# Minibinder variants against desulfoferrodoxin

A glutamate stands out on one strand of bacterial desulfoferrodoxin, a negative charge in a run of isoleucine, valine and leucine. The 64-residue minibinder described here was modelled along that strand. All structures and outcomes were computed, so each verdict describes the quality of a predicted interface that no experiment has tested.

Target sequence: MPERLQVYKCEVCGNIVEVLNGGIGELVCCNQDMKLMSENTVDAAKEKHVPVIEKIDGGYKVKVGAVAHPMEEKHYIQWIELLADDKCYTQFLKPGQAPEAVFLIEAAKVVAREYCNIHGHWKAEN

Starting binder: GEIESAVNVESEVPGEVSVTLESKRGTWEIRFMEAASRYVYVFLQDGKLHIIVVKTKEELEAEQ

Folding the sequences together gives this model.
Amino acid sequence: MPERLQVYKCEVCGNIVEVLNGGIGELVCCNQDMKLMSENTVDAAKEKHVPVIEKIDGGYKVKVGAVAHPMEEKHYIQWIELLADDKCYTQFLKPGQAPEAVFLIEAAKVVAREYCNIHGHWKAEN
Amino acid sequence: GEIESAVNVESEVPGEVSVTLESKRGTWEIRFMEAASRYVYVFLQDGKLHIIVVKTKEELEAEQ
């Protein structure tokens, strides 16, 4: 069953949704079940996909990844998220931007996530 | 079975469109991170949340 913060994709049309509150049941798009985009499950370059969390004054900088990921029209990081306590902060990105985001929040423990349009969902924590 | 709840959604900006649908079995809330078309129809039926893409004539022509 869908749970909060899970990301689902329709493999037919390309819709991607994030669950903010999961009801009882399943997600269907284009007459088929949507695919759960589980973090860190795609066989791709970890050095370009696993987010790197850098503590900065007043918050965090998240870079994708240790080696900068491409930001091209057909291959780019669509968004970066920072999860702290029970809150989710999202920065959407476009081709041509640097694969990074700054979040000015105060929390000791954070999880960073990013979504690559080709290589799926990836996460790291501090 | 019968449709319990339904909403039409215009999705222009990723992450700024969320949909809340209430049922006897609980409340669904989802956020569109990527939308395949400007218009989608979202409804609850038989314990499932359904999303249907409603493409405009312009969108259909652009895909050709």

In the starting model, binder strand 3 formed backbone hydrogen bonds with target I16, E18, L20 and N21, and binder R31 made a salt bridge to that glutamate, E18. Binder strand 5 paired with a second stretch of backbone, at target E26 and V28. Each mutant carried one edit to the binder and was compared with the current lead, the best design up to that point.

## Strand 3 and its surroundings

S18I replaced a serine on binder strand 2 that only grazed target L20. The edit was predicted to be neutral and was not kept. Isoleucine did rest against L20, but this added hydrophobic contact apparently counted for little.

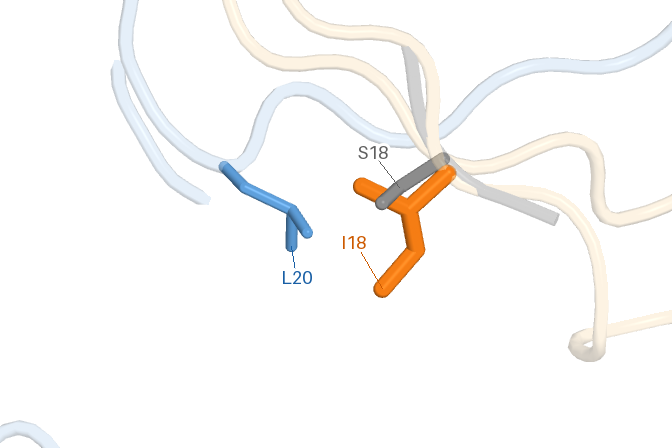
S18I beside target L20, with the old side chain in gray, the new one in orange and the target in blue. Only one of the repeated predictions is pictured each time, with dashes for its possible hydrogen bonds; the description keeps to bonds found in a majority of the models.

On strand 3, I30Y exchanged an isoleucine that lay against target V17 for tyrosine. This mutant was predicted to be deleterious. The tyrosine still met V17, while binder W28 lost target P2 and L27 and picked up I24. The larger ring may have disturbed the seating of the nearby tryptophan.

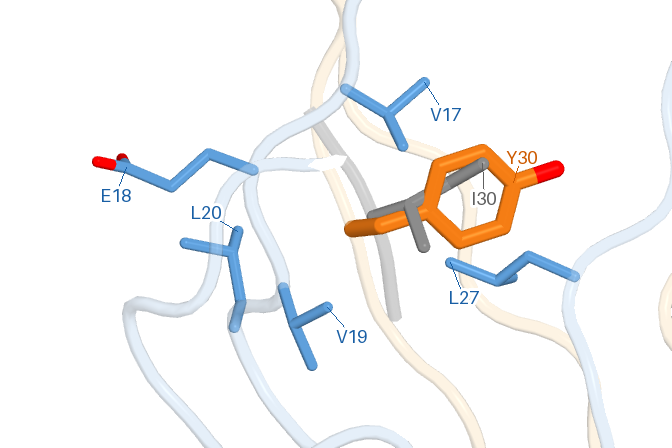
I30Y with target V17, E18, V19, L20 and L27.

A35Y altered the loop after strand 3, where alanine made glancing contact with target N15. The prediction was strongly deleterious. The mutant could not be placed on the target with confidence, so its contacts were unknown. A rigid aromatic ring may have been hard to accommodate in this loop.

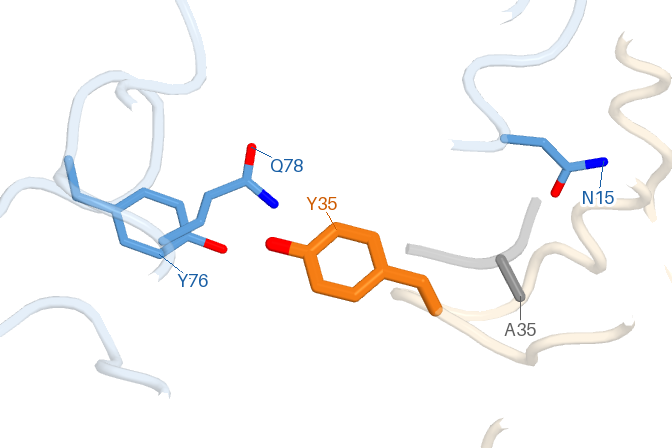
A35Y laid onto the current lead's pose, with target N15, Y76 and Q78.

Next door, A36L changed an alanine that sat against target C13 and made a backbone hydrogen bond to target N15. It too was predicted to be strongly deleterious. Leucine lost both interactions and merely brushed N15, which suggested that the loop needed a small residue here to approach the target closely.

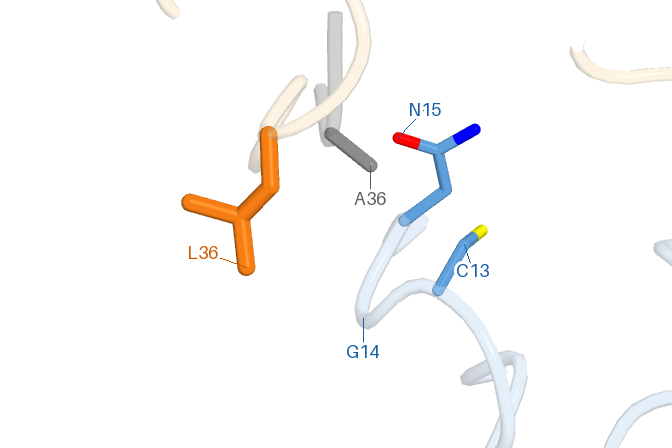
A36L with target C13, G14 and N15.

V40M lengthened a side chain on binder strand 4 that scarcely reached target N15. The edit was predicted to be beneficial, and the mutant became the current lead. Methionine touched N15 just as lightly, so the contacts did not explain the gain.

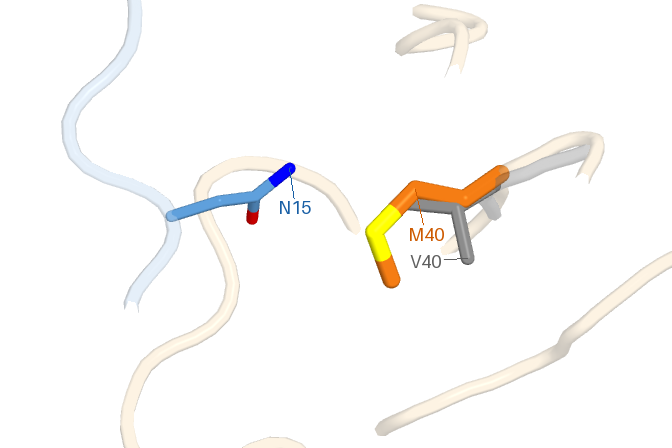
V40M beside target N15.

S18I was then made in the V40M background, where the serine again skimmed target L20. Once more the predicted effect was neutral, and serine stayed. Isoleucine made the same closer contact with L20 as before, which again seemed to add little to the interface.

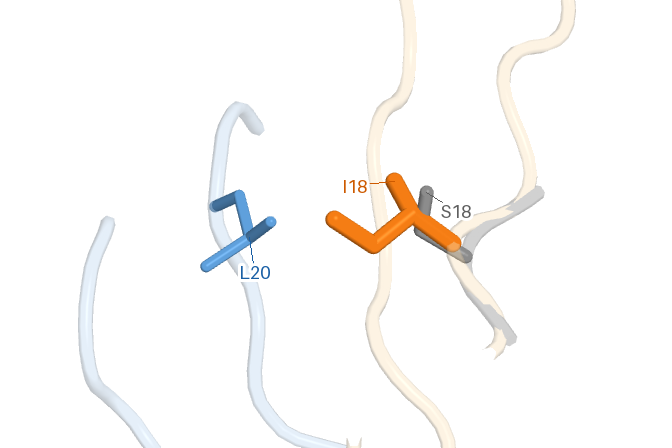
S18I in the V40M background, beside target L20.

## Strand 5 at target L27

Binder L49 paired its backbone with target E26 and V28 and leaned on target L27. L49N, which put a polar amide there, was predicted to be strongly deleterious. Asparagine held no lasting contact with the target, and the binder shifted. Packing was lost between binder E29 and target N21 and between binder K48 and target V28, while binder A36 moved from target C13 to G14. An amide beside a leucine is poorly placed to find hydrogen-bond partners, which may have unsettled the strand pairing.

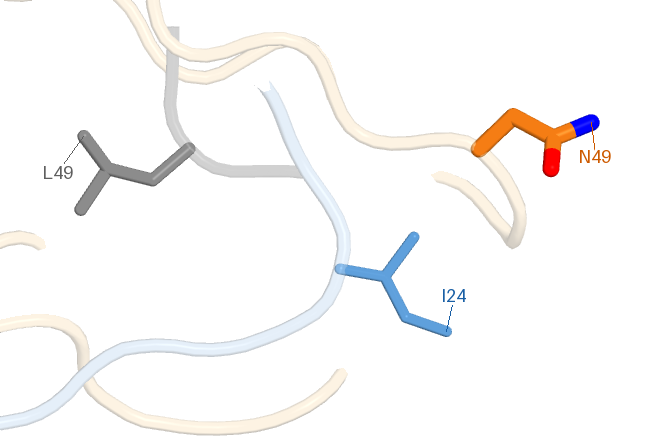
L49N with target I24, the old binder laid onto the new pose.

L49W put tryptophan in place of the same leucine next to target L27. This was also strongly deleterious in the prediction. The backbone bonds and the L27 contact both survived, and binder F32 gained target N15, so the contacts gave no clear cause. Fitting so large a ring may have strained the binder or its interface.

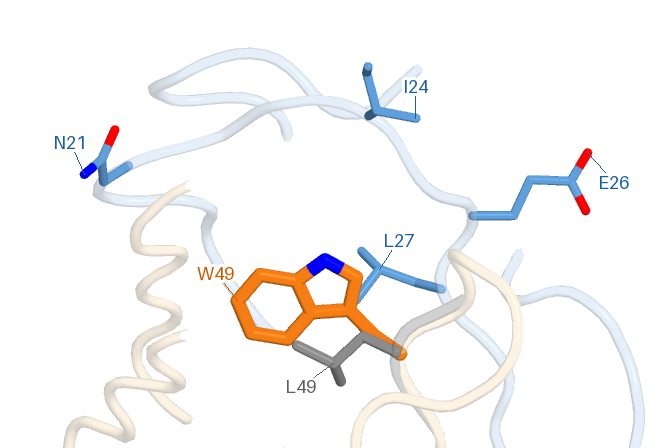
L49W with target N21, I24, E26 and L27.

## Both ends of strand 3, and the helix

A35M returned to the loop alanine that lightly touched target N15. The edit was predicted to be neutral and was left out. Methionine also just grazed N15, while binder M40 settled against that residue and binder P14 lost target F92. Set beside A35Y, this suggested that the position could take a flexible chain more easily than a bulky ring.

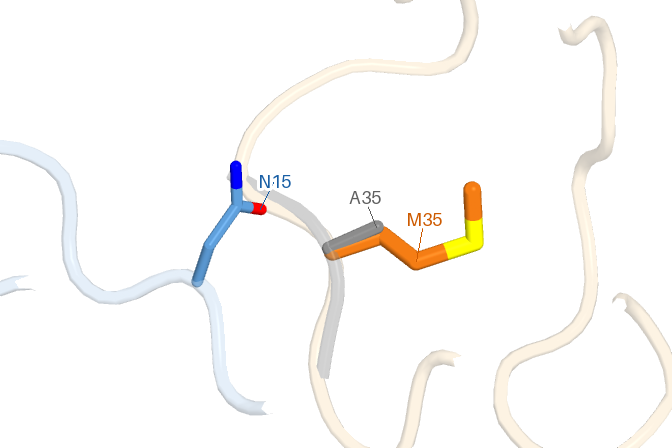
A35M beside target N15.

E29A trimmed a strand 3 glutamate that lay against target L20 and N21 and shared backbone hydrogen bonds with both. The prediction was neutral, leaving the current lead in place. Alanine preserved all these interactions, so the position probably worked mainly through its backbone, with little need for the carboxylate.

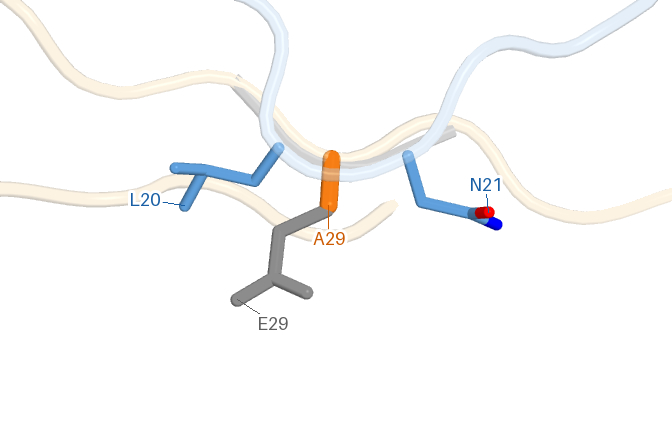
E29A with target L20 and N21.

In the binder's C-terminal helix, E63L replaced a glutamate that had no persistent contact with the target. Predicted to be beneficial, it joined V40M in the current lead. Leucine had no such contact either, although binder F32 gained target N15. The effect was presumably indirect, perhaps through the binder's own fold, since that F32 contact had also appeared with L49W.

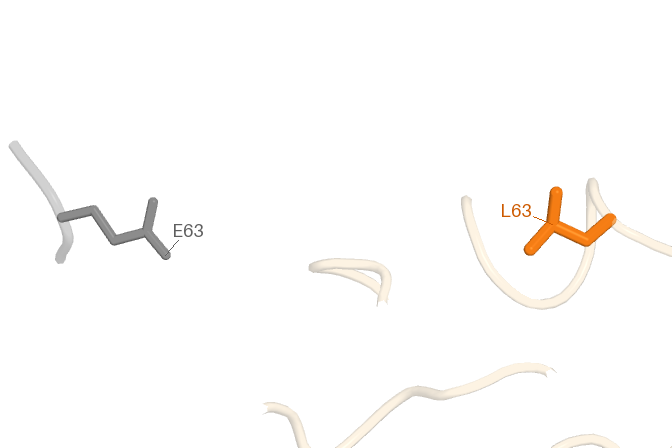
E63L, with the old binder laid onto the new pose and no target residue near enough to draw.

## Side chains along strands 3 and 5

In the current lead, I51 on binder strand 5 rested on target C29 and paired its backbone with target V28 and C30. I51W was predicted to be strongly deleterious. Tryptophan spread across target V17, L27, C29 and M34 and kept the bond to V28, but lost the one to C30. Elsewhere, binder W28, I30 and G47 gained contacts with target G22, V19 and E26, respectively, while binder F32 lost target N15. The ring may have pried open the end of the strand pairing, at a cost that broader packing could not repay.

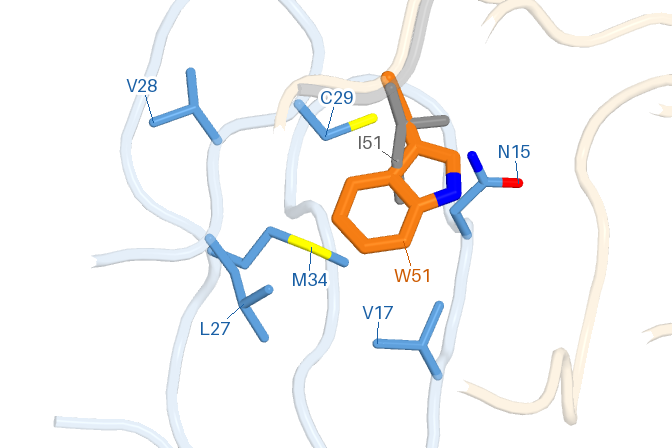
I51W with target N15, V17, L27, V28, C29 and M34.

E34D shortened the glutamate at the end of strand 3, which hydrogen-bonded to target Q78 and met target I16 through both packing and backbone pairing. The mutant was predicted to be neutral and was not carried forward. Aspartate retained these interactions, so the shorter acid apparently had enough reach. Binder W28 gained target G22, and binder F32 lost target N15.

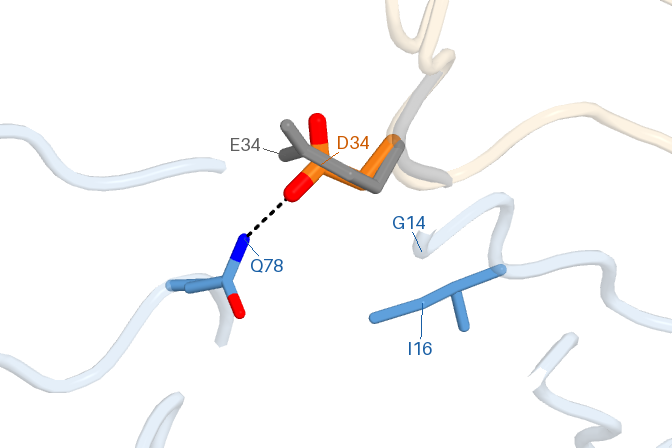
E34D with target G14, I16 and Q78.

H50S removed a ring on strand 5 that lay against target V28. Its predicted effect was neutral, and histidine was retained. Serine hardly reached V28, while binder W28 gained target G22 and binder G47 formed a backbone bond with target E26. Either the histidine's packing mattered little or these gains offset its loss.

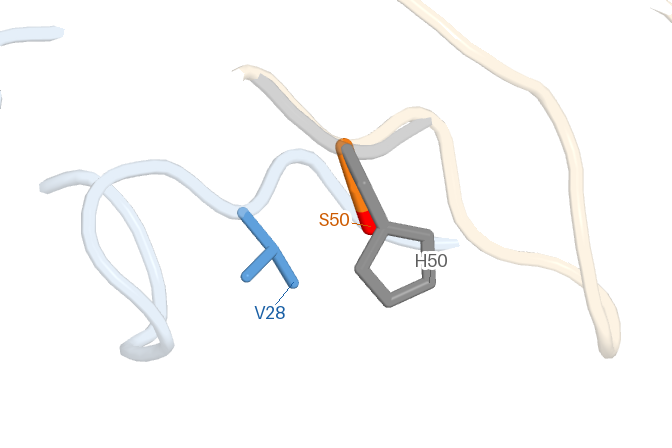
H50S beside target V28.

E29N put an amide at the binder position that paired with and rested on target L20 and N21. This was another neutral prediction, with no change of lead. Asparagine kept the local contacts, as alanine had, again pointing to a backbone role. Binder W28 picked up target G22, and binder K48 lost its contact with target E26.

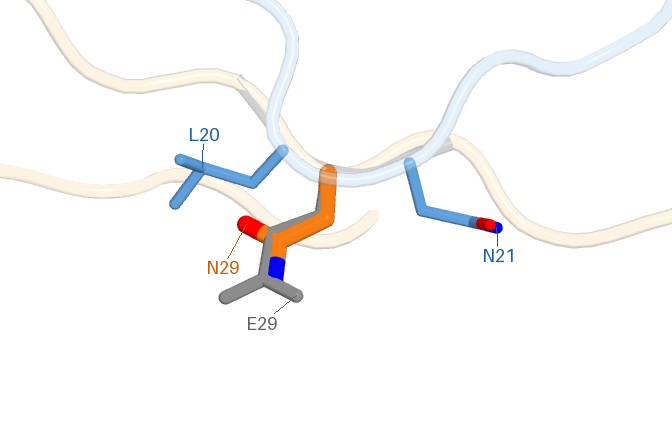
E29N with target L20 and N21.

M33E placed an acid on strand 3 where methionine paired its backbone with target I16 and touched target I16, V17, E18, W79 and F92. The edit was predicted to be neutral, so methionine remained. Glutamate kept everything except the V17 contact but sat near the like charges of target E18 and E81, and binder W28 gained target G22. The preserved pairing and packing may have been sufficient, with nearby binder R31 perhaps softening the repulsion.

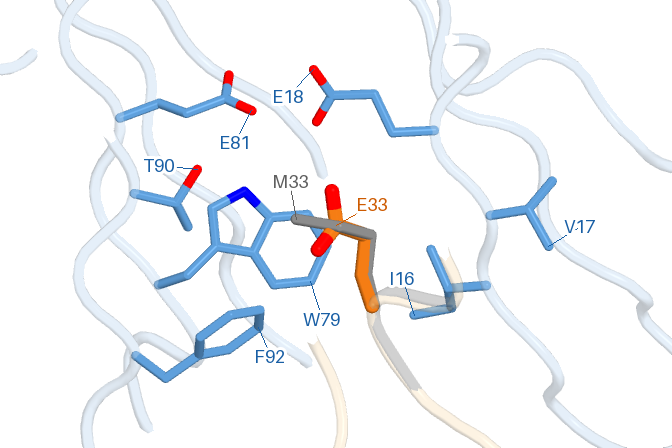
M33E with target I16, V17, E18, W79, E81, T90 and F92.

R31Y replaced the strand 3 arginine that formed salt bridges with target E18 and E81. That residue also paired its backbone with E18, hydrogen-bonded to target T90 and lay on target L20. The outcome was predicted to be strongly deleterious. No reliable placement of the mutant emerged. Tyrosine cannot balance two carboxylates, so lost charge pairing was a likely cause, though the ring's shape may also have contributed.

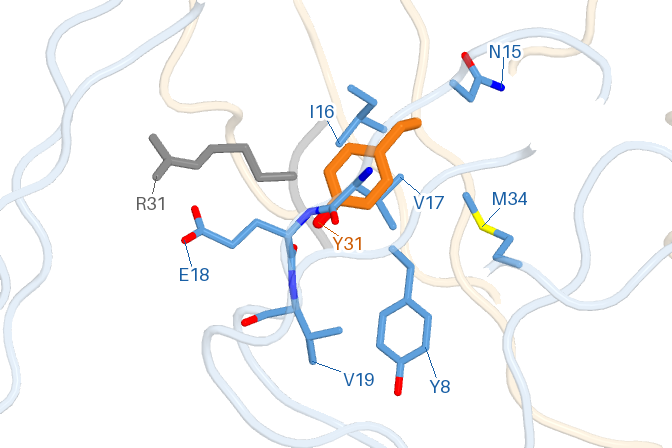
R31Y laid onto the current lead's pose, with target Y8, N15, I16, V17, E18, V19 and M34.

## Strand 5 and the loop before strand 2

L49A cut back the leucine that touched target L27 and paired with target E26 and V28. It was predicted to be neutral and was not adopted. Alanine kept the backbone bonds without reaching L27, and binder W28 lost target P2, G23 and G25. Taken with L49N and L49W, this suggested that the L27 contact was dispensable as long as the side chain stayed nonpolar and modest in size.

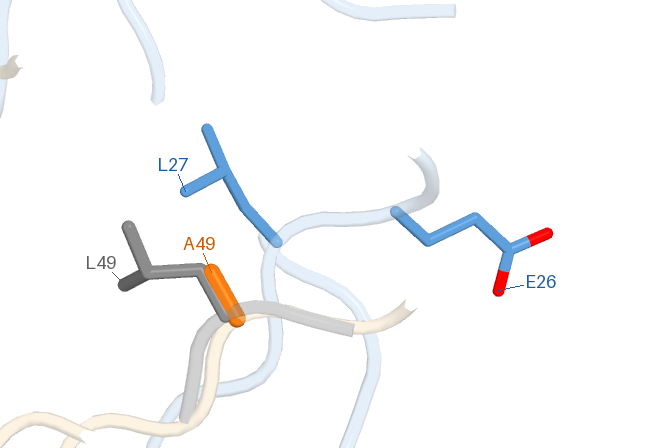
L49A with target E26 and L27.

E12D shortened a binder loop glutamate that made no sustained contact with the target. The edit was predicted to be beneficial and entered the current lead. Aspartate likewise stayed off the interface, and binder R25 lost its contact with target I24. These contacts did not account for the improvement, although a change in the loop's preferred shape was one possibility.

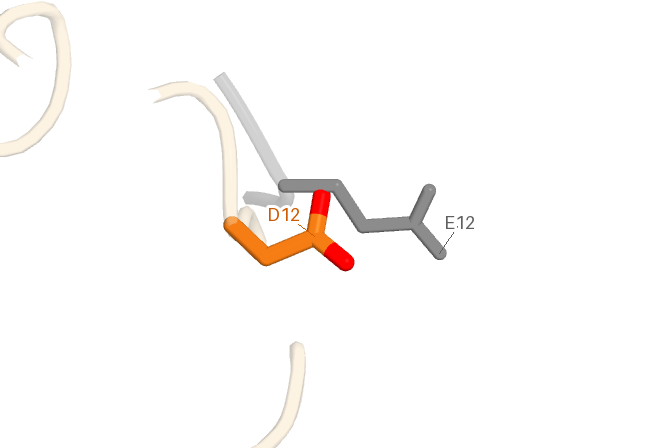
E12D, with no target residue near enough to draw.

## The whole interface

The best design combined V40M, E63L and E12D. Together they were predicted to be strongly beneficial relative to the start, and the interface was modelled with confidence.

Final binder: GEIESAVNVESDVPGEVSVTLESKRGTWEIRFMEAASRYMYVFLQDGKLHIIVVKTKEELEALQ

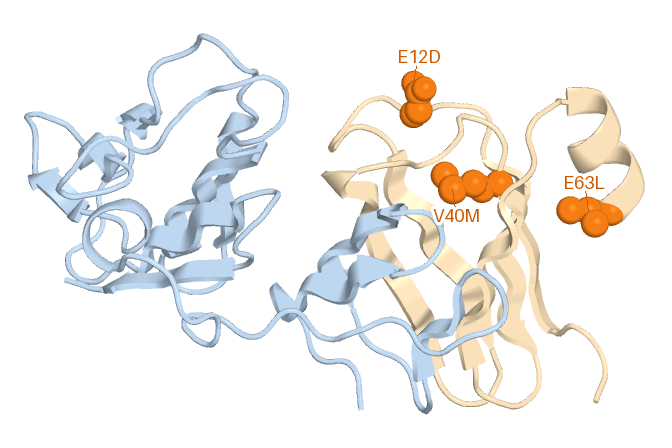
The final complex, with the target in pale blue, the binder in pale orange and the side chains from E12D, V40M and E63L as orange spheres.

The predictions favored a binder that paired backbone with two stretches of the target: binder residues 29 to 34 along target I16 to N21, and binder L49 and I51 along target E26 to C30. Within that frame, they favored arginine at binder position 31 facing target E18 and E81, isoleucine over a large aromatic at 30 and 51, a small residue such as alanine at 36, and leucine or alanine at 49. Binder positions 18, 29, 33, 34 and 50 tolerated the substitutions tried. At the margin of the interface or beyond it, binder M40, L63 and D12 were preferred, for reasons the contacts left open.

The changes to avoid, according to the predictions, were bulky rings at binder positions 30, 31, 35, 49 and 51, leucine at 36 and a polar amide at 49. On this target they favored intact strand pairing and the arginine's salt bridges over extra hydrophobic bulk at the interface.